The target is an ArsR family transcriptional regulator from Bacteroidota, or possibly one domain of it.

Target sequence: MELLEVIKSLSNETRLNILKWLKDPYAHFPKEELSEEALELGVCVSDIAKKAGMSVPTVSDYLKTMAVANILIATRRGQWTYYKRNEQLLQELAMHIKNVL

Starting minibinder sequence: QKRRRRRDDDDEDEELILLLAYAAIAESGDAEAYRKFEKALEDNGSYIYALNVAVEILEEIEKKKQ

A model of the two together, with the target as the first chain:
């Protein structure tokens, strides 16, 4: 388990906020901006950047960092890239904490 | 006694990552590293500061494995 990479990916306030928003996209993003695929694939880069109030290139780099750490799952569909939380990894991390502490 | 404030859901993710840092440092077996992380949390309430200290600690631990 690559705990250091996970911790590093979330040592940034904006990246942590992105993780929180992706926990329930319908609570954090306008419904008219969410695609039919939002439950399955997550939220596209441009919508995440809009919510963050940041440039698309900057947010894209943040999302890639989080995906390399396996905290987010990226899905490319056509010209769009969607990101969602890797819920299985997050459950495994919670179990790991319980077993160690 | 105390009830949660509405922002507790956001704090749950922060707590998870802080506990993950604790677990990673605890697994190293380095008691001094563990105490250093605890002090960083006590001295500063900033989540980002504490995580950066944890990253520094874990990177040093990784170097020692080389």
């Amino acid at each position: 388990m690559e705990l250091l990479e996970v911790i590093k990916s979330l040592s940034n306030e904006t990246r942590l906020n992105i993780l929180k928003w992706l926990k329930d996209p319908y609570a954090h993003f306008p419904k008219e901006e969410l695609s039919e695929e939002a439950l399955e694939l997550g939220v596209c880069v441009s919508d995440i950047a809009k919510k963050a109030g940041m440039s698309v290139p900057t947010v894209s780099d943040y999302l890639k960092t989080m995906a390399v750490a396996n905290i987010l799952i990226a899905t490319r569909r056509g010209q769009w890239t969607y990101y969602k939380r890797n819920e299985q990894l997050l459950q495994e991390l919670a179990m790991h904490i319980k077993n160690v502490l | 006694q105390k009830r949660r404030r509405r922002r507790d859901d956001d704090d749950e993710d922060e707590e998870l990552i802080l506990l993950l840092a604790y677990a990673a440092i605890a697994e190293s077996g380095d008691a001094e590293a563990y105490r250093k992380f605890e002090k960083a949390l006590e001295d500063n309430g900033s989540y980002i500061y504490a995580l950066n200290v944890a990253v520094e600690i874990l990177e040093e631990i990784e170097k020692k494995k080389q």

All structures, and all gains, losses and neutral effects described here, are computational estimates rather than measurements.

## Mutant 1: position 55

Per the model, changing valine 55 to isoleucine probably lowers affinity for the target. Either side chain, on the binder's third helix, rests against target Ile7 and Lys8, so the contacts do not explain the decline. The starting design remains the baseline.

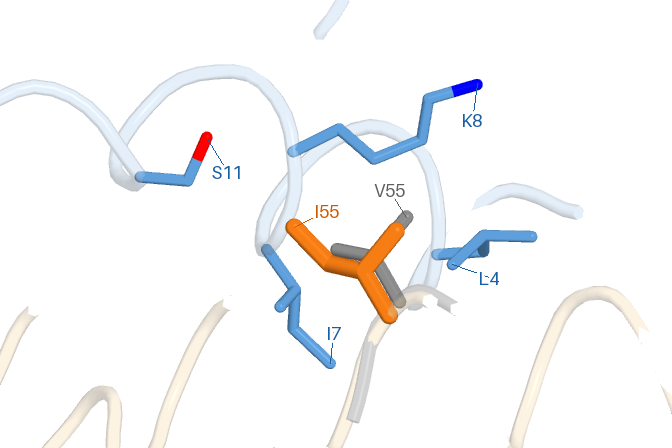
Valine 55 to isoleucine beside target Ile7 and Lys8, with the old side chain gray, the new one orange and target residues blue. These views use one predicted model apiece and draw its polar contacts as dashes; the text follows the consensus of the predictions, so the two can differ.

## Mutant 2: position 51

Within the binder, changing leucine 51 to isoleucine increases predicted affinity. Both residues touch target Ser11, while binder Ile48 loses that contact and binder Asp13 gains one with target Leu19. Branching nearer the backbone may fit better here, though the contacts offer no clear reason. This mutant becomes the baseline.

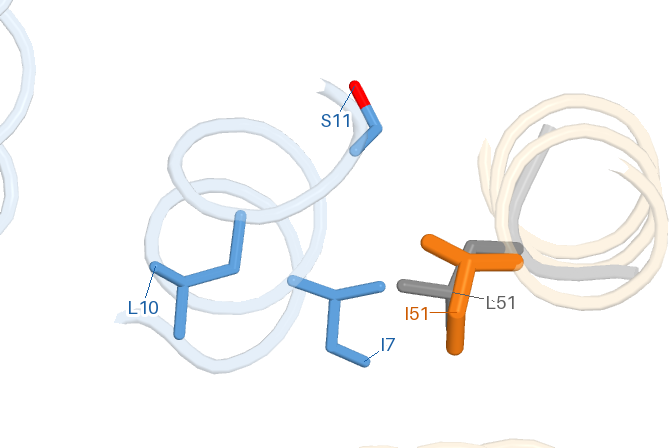
Leucine 51 to isoleucine near target Ile7, Leu10 and Ser11.

## Mutant 3: positions 9, 13 and 20

Next to the baseline, the mutant with aspartate 9 to tryptophan, aspartate 13 to leucine and leucine 20 to methionine is predicted to bind far worse. Binder Met20 keeps leucine's hydrophobic partners. However, binder Trp9 loses a backbone hydrogen bond to target Lys23, and binder Leu13 gives up salt bridges to target Lys23 and Arg85 for nonpolar packing. Removing acids beside this basic patch plausibly contributes.

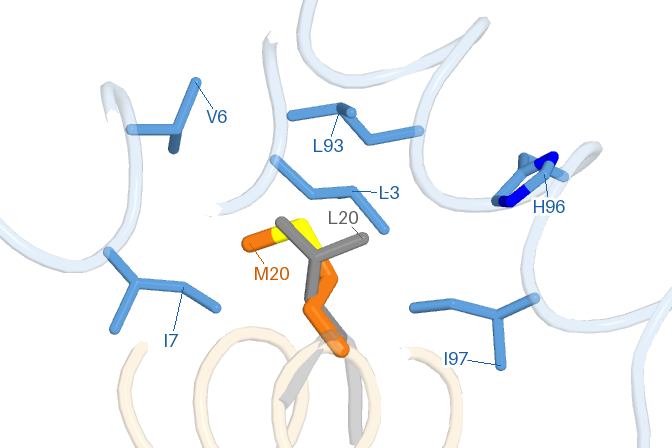
Leucine 20 to methionine among target Leu3, Val6, Ile7, Leu93 and Ile97.

## Mutant 4: positions 17, 24, 48 and 65

Per the model, changing isoleucine 17 to valine, alanine 24 to leucine, isoleucine 48 to phenylalanine and lysine 65 to glutamine probably boosts affinity. Binder Phe48 extends beyond target Asn12 and Glu13 to reach Ser11 and Leu16. Binder Leu24 settles on target Leu3, which alanine only grazed, binder Val17 and Ile51 gain target Ile7, and binder Gln65 makes no lasting contact. Fuller packing is a likely explanation, though no single edit can be credited. All four enter the baseline.

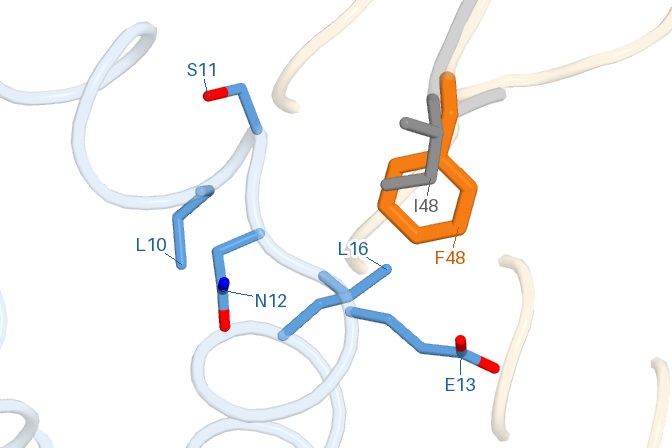
Isoleucine 48 to phenylalanine beside target Ser11, Asn12, Glu13 and Leu16.

## Mutant 5: positions 12, 27 and 48

Within the binder, changing glutamate 12 to methionine, glutamate 27 to valine and phenylalanine 48 to tryptophan sharply decreases predicted affinity. No reliable binding arrangement emerges. The new side chains cannot reproduce binder Glu12's salt bridge to target Lys23 or binder Glu27's hydrogen bond to target His96, and tryptophan may be too bulky, but these effects cannot be separated.

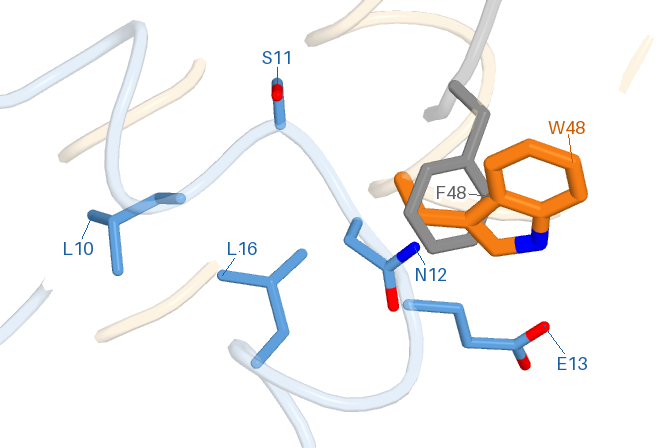
Phenylalanine 48 to tryptophan near target Ser11, Asn12, Glu13 and Leu16.

## Mutant 6: position 26

Next to the baseline, the alanine 26 to glycine mutant is expected to bind far worse. Alanine only brushes target Val100 and Leu101, yet its replacement also costs binder Leu20 and Ala23 their packing on target Ile97. Glycine's flexibility may loosen the first helix, which carries all three binder positions.

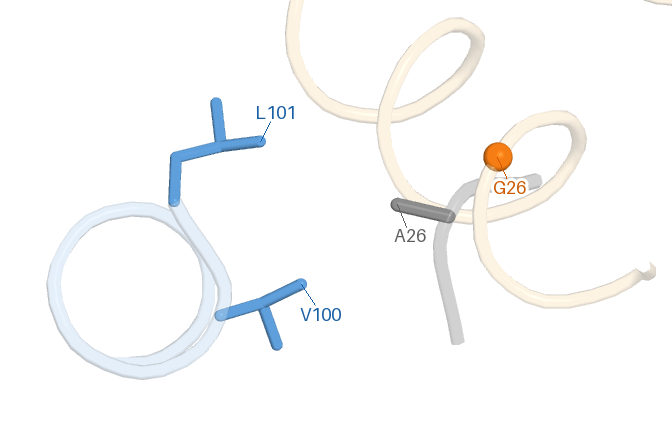
Alanine 26 to glycine near target Val100 and Leu101.

## Mutant 7: positions 17, 18, 48 and 50

Per the model, changing valine 17 to threonine, leucine 18 to arginine, phenylalanine 48 to leucine and alanine 50 to valine probably lowers affinity greatly. The more polar binder Thr17 loses target Ile7, binder Leu48 no longer reaches target Leu16, and binder Glu14 loses its salt bridge to target Lys20. Binder positions 18 and 50 lack steady target contacts, so any effect of theirs is presumably indirect.

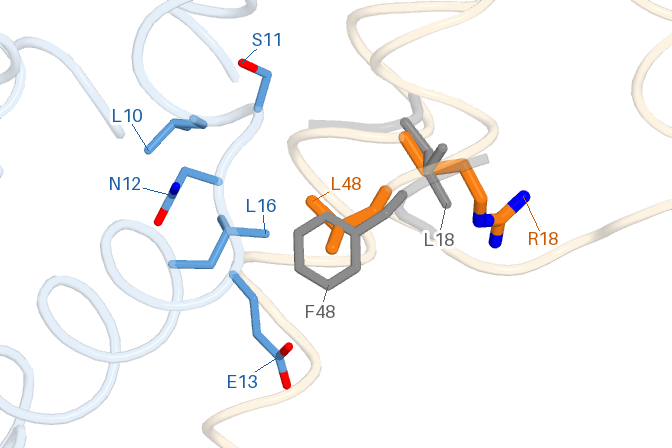
Phenylalanine 48 to leucine and leucine 18 to arginine, with target Leu10 to Glu13 and Leu16.

## Mutant 8: position 10

Within the binder, changing aspartate 10 to glutamine leaves predicted affinity about the same. Aspartate lies against target Lys20 without forming a salt bridge, and glutamine loses the contact, which therefore seems dispensable. The baseline keeps aspartate.

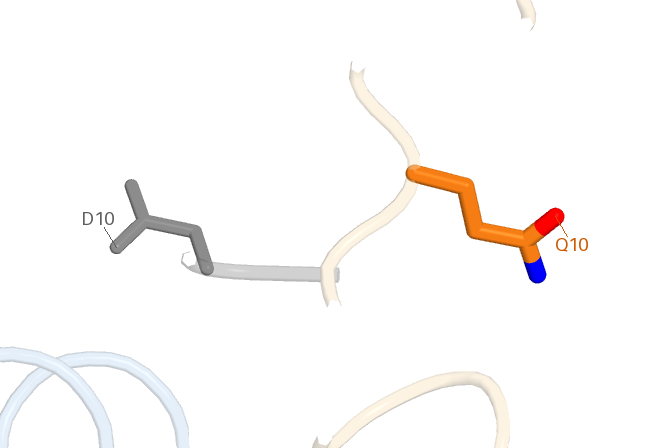
Aspartate 10 to glutamine, with the old binder laid onto the new pose and no target residue close enough to draw.

## Mutant 9: positions 10, 12, 13 and 19

Next to the baseline, the mutant with aspartate 10 to glutamate, glutamate 12 to methionine, aspartate 13 to asparagine and leucine 19 to alanine is predicted to bind far worse. Its placement is too uncertain for contacts to be read. The edits remove the charges that paired with target Lys23 and Arg85 and shorten a side chain that covered target Ile97, any of which could matter.

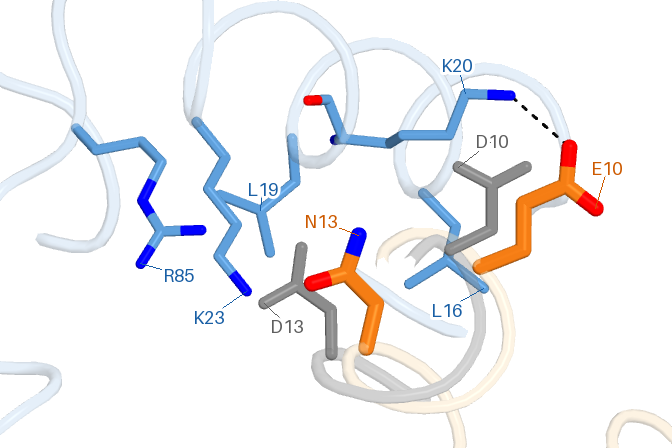
Aspartate 13 to asparagine and aspartate 10 to glutamate near target Lys20, Lys23 and Arg85.

## Mutant 10: positions 21, 23, 27 and 59

Per the model, changing alanine 21 to valine, alanine 23 to serine, glutamate 27 to valine and glutamate 59 to lysine probably lowers affinity greatly. Again the complex has no dependable pose. Serine puts a hydroxyl where binder Ala23 met target Ile97, Val100 and Leu101, and binder Val27 cannot replace the hydrogen bond to target His96. Binder Lys59 may also repel target Lys8, formerly a salt-bridge partner.

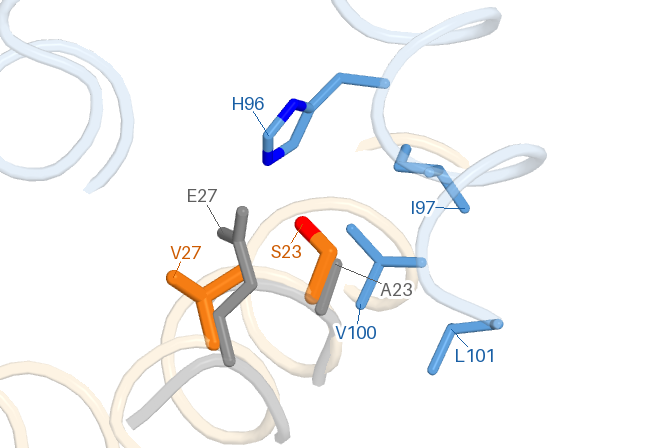
Alanine 23 to serine and glutamate 27 to valine, laid onto the earlier design's pose beside target His96, Ile97, Val100 and Leu101.

## Mutant 11: position 59

Within the binder, changing glutamate 59 to valine sharply decreases predicted affinity. This edit alone leaves the model unable to place the binder with confidence. The salt bridge to target Lys8 may anchor the third helix, and valine is also less suited to a helix than glutamate.

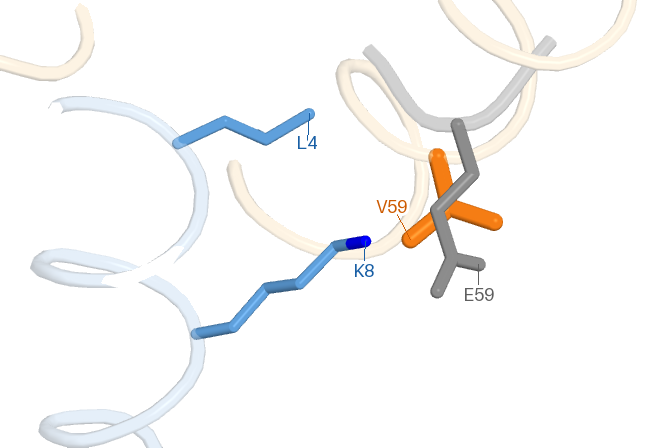
Glutamate 59 to valine near target Leu4 and Lys8.

## Mutant 12: positions 20, 27, 51 and 62

Next to the baseline, the mutant with leucine 20 to alanine, glutamate 27 to glutamine, isoleucine 51 to leucine and glutamate 62 to phenylalanine is expected to bind far worse. Binder Gln27 and Leu51 preserve the existing contacts, and binder Phe62 and Leu24 gain packing on target Leu4. Binder Ala20, however, loses target Val6 and may leave a hydrophobic hollow underfilled. Undoing the earlier favorable edit at position 51 could also contribute.

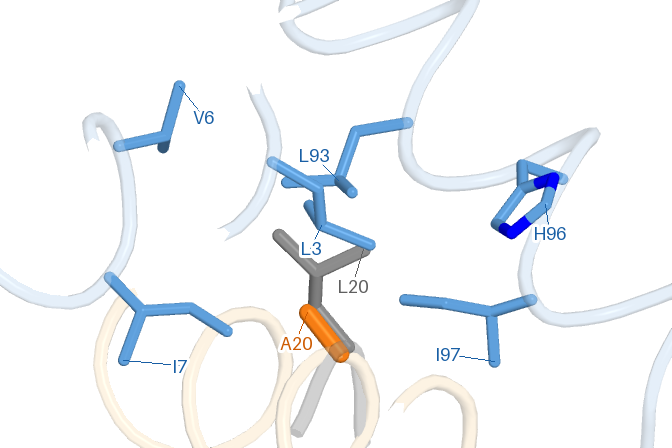
Leucine 20 to alanine among target Val6, Ile7, Leu93 and Ile97.

## Mutant 13: positions 2, 18 and 55

Per the model, changing lysine 2 to leucine, leucine 18 to isoleucine and valine 55 to isoleucine probably boosts affinity. Binder Val55 now touches only target Lys8, whereas isoleucine also reaches target Ile7, and binder Glu59 gains packing on that lysine. The other two edited residues make no steady target contact. Since the same edit at position 55 was unfavorable in the starting design, either its value depends on its surroundings or its companions supply the gain. All three enter the baseline.

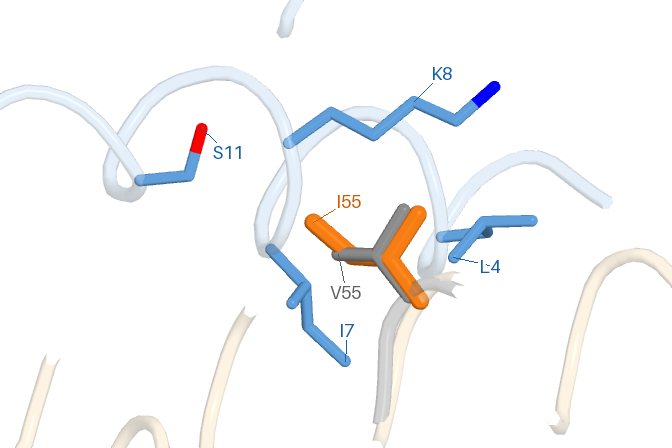
Valine 55 to isoleucine beside target Leu4, Ile7, Lys8 and Ser11.

## Mutant 14: position 7

Within the binder, changing arginine 7 to glutamate has little effect on predicted affinity. Neither side chain engages the target steadily from this loop, which may explain why reversing the charge is tolerated. The edit is not retained.

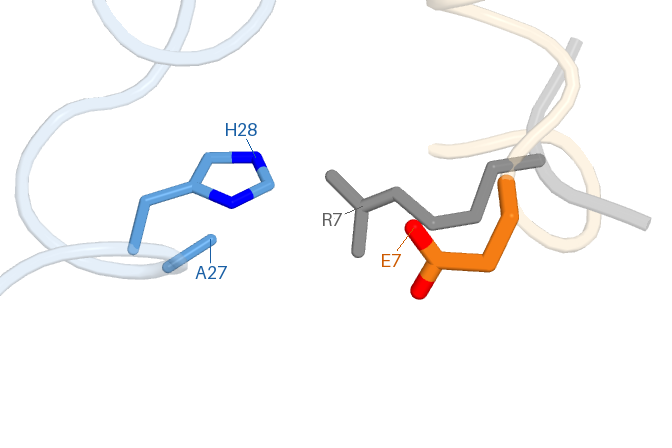
Arginine 7 to glutamate with target Ala27 and His28.

## Mutant 15: position 22

Next to the baseline, the tyrosine 22 to alanine mutant is predicted to bind about equally well. The ring lies against target Leu101, which alanine scarcely reaches, so this packing appears to add little. The baseline keeps tyrosine.

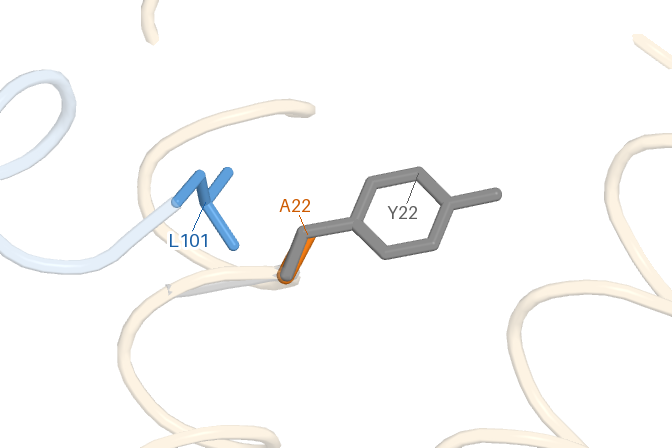
Tyrosine 22 to alanine beside target Leu101.

## Mutant 16: position 48

Per the model, changing phenylalanine 48 to valine probably lowers affinity. Valine keeps target Glu13 but loses Ser11, Asn12 and Leu16. This isolated edit suggests that the ring's broad coverage matters, consistent with its presence in the improved fourth mutant.

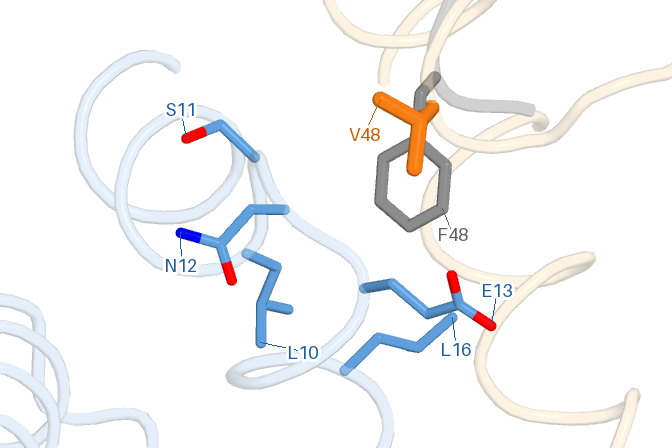
Phenylalanine 48 to valine near target Ser11, Asn12, Glu13 and Leu16.

## Mutant 17: position 26

Within the binder, changing alanine 26 to lysine leaves predicted affinity essentially unchanged. Lysine packs on target Val100 and Leu101 and hydrogen bonds to the former's backbone, without evident benefit. Taken with the glycine result, this suggests that supporting the helix matters more here than adding contacts. Alanine stays.

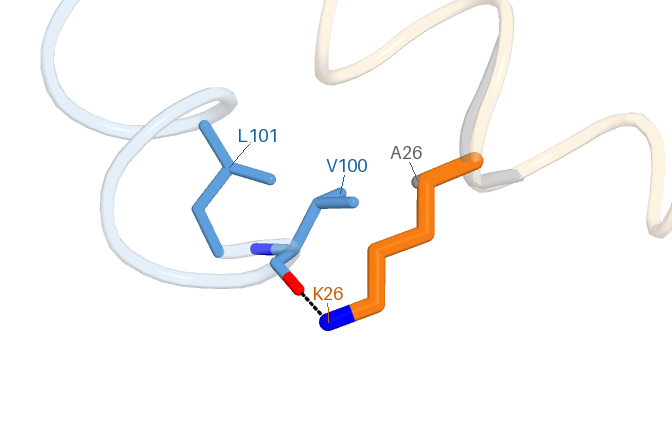
Alanine 26 to lysine beside target Val100 and Leu101.

## Mutant 18: positions 14, 26, 48 and 59

Next to the baseline, the mutant with glutamate 14 to leucine, alanine 26 to leucine, phenylalanine 48 to leucine and glutamate 59 to asparagine is expected to bind far worse. Binder Leu14 loses the salt bridge to target Lys20, and binder Asn59 offers target Lys8 only a hydrogen bond. Binder Leu48 and Tyr47 both lose target Leu16, and the tyrosine's hydrogen bond to the backbone of target Leu10 disappears. These losses plausibly outweigh binder Leu26's packing on target Val100.

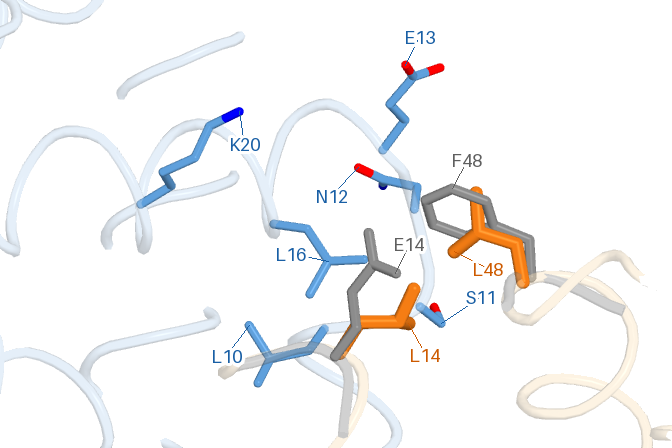
Phenylalanine 48 to leucine and glutamate 14 to leucine near target Ser11, Asn12, Glu13, Leu16 and Lys20.

## Mutant 19: position 46

Per the model, changing serine 46 to aspartate probably does not alter affinity appreciably. This loop position makes no lasting target contact with either side chain. Binder Asp13 gains a salt bridge to target Lys23 without evident benefit, and the baseline stands.

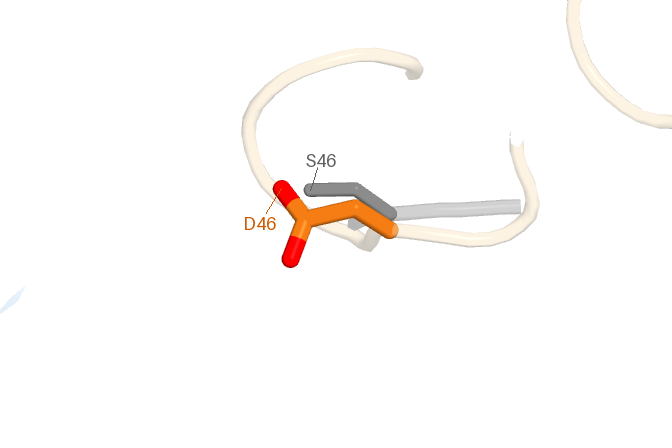
Serine 46 to aspartate, with no target residue close enough to draw.

## The final design and the target's preferences

The best design is mutant 13, which also carries the edits of mutants 2 and 4. It is predicted to bind far better than the starting design, with a confidently modelled interface.

Final sequence: QLRRRRRDDDDEDEELVILLAYALIAESGDAEAYRKFEKALEDNGSYFYAINVAIEILEEIEKKQQ

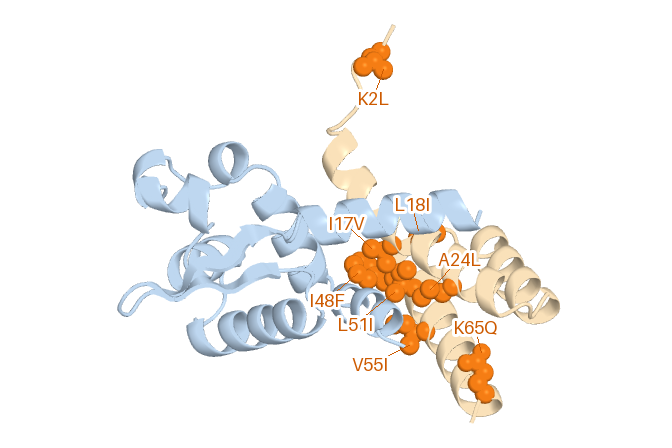
The final complex, with the target pale blue, the binder pale orange and side chains that differ from the start as orange spheres.

The predictions favor two binder helices laid against the target's hydrophobic surface. On the first, binder Leu20 meets target Val6, Ile7, Leu93 and Ile97, flanked by the nonpolar binder Leu16, Val17, Leu19, Ala23 and Leu24. On the third, they favor phenylalanine at binder position 48, spanning target Ser11 to Glu13 and Leu16, and isoleucine at 51. Isoleucine at 55 has support only in combination with other edits.

Around this core, the predictions favor acidic side chains facing basic ones. The clearest case is binder Glu59 opposite target Lys8. Combined edits also suggest keeping binder Glu12, Asp13 and Glu14 opposite target Lys23, Arg85 and Lys20, respectively, and a hydrogen-bonding residue at binder position 27 for target His96.

Binder positions 7, 10, 22 and 46 tolerate the substitutions tried, and position 26 accepts lysine. The predictions argue against glycine at 26, a small side chain at 48 and valine at 59 and, less directly, against shrinking binder Leu20 or removing the acids that form salt bridges.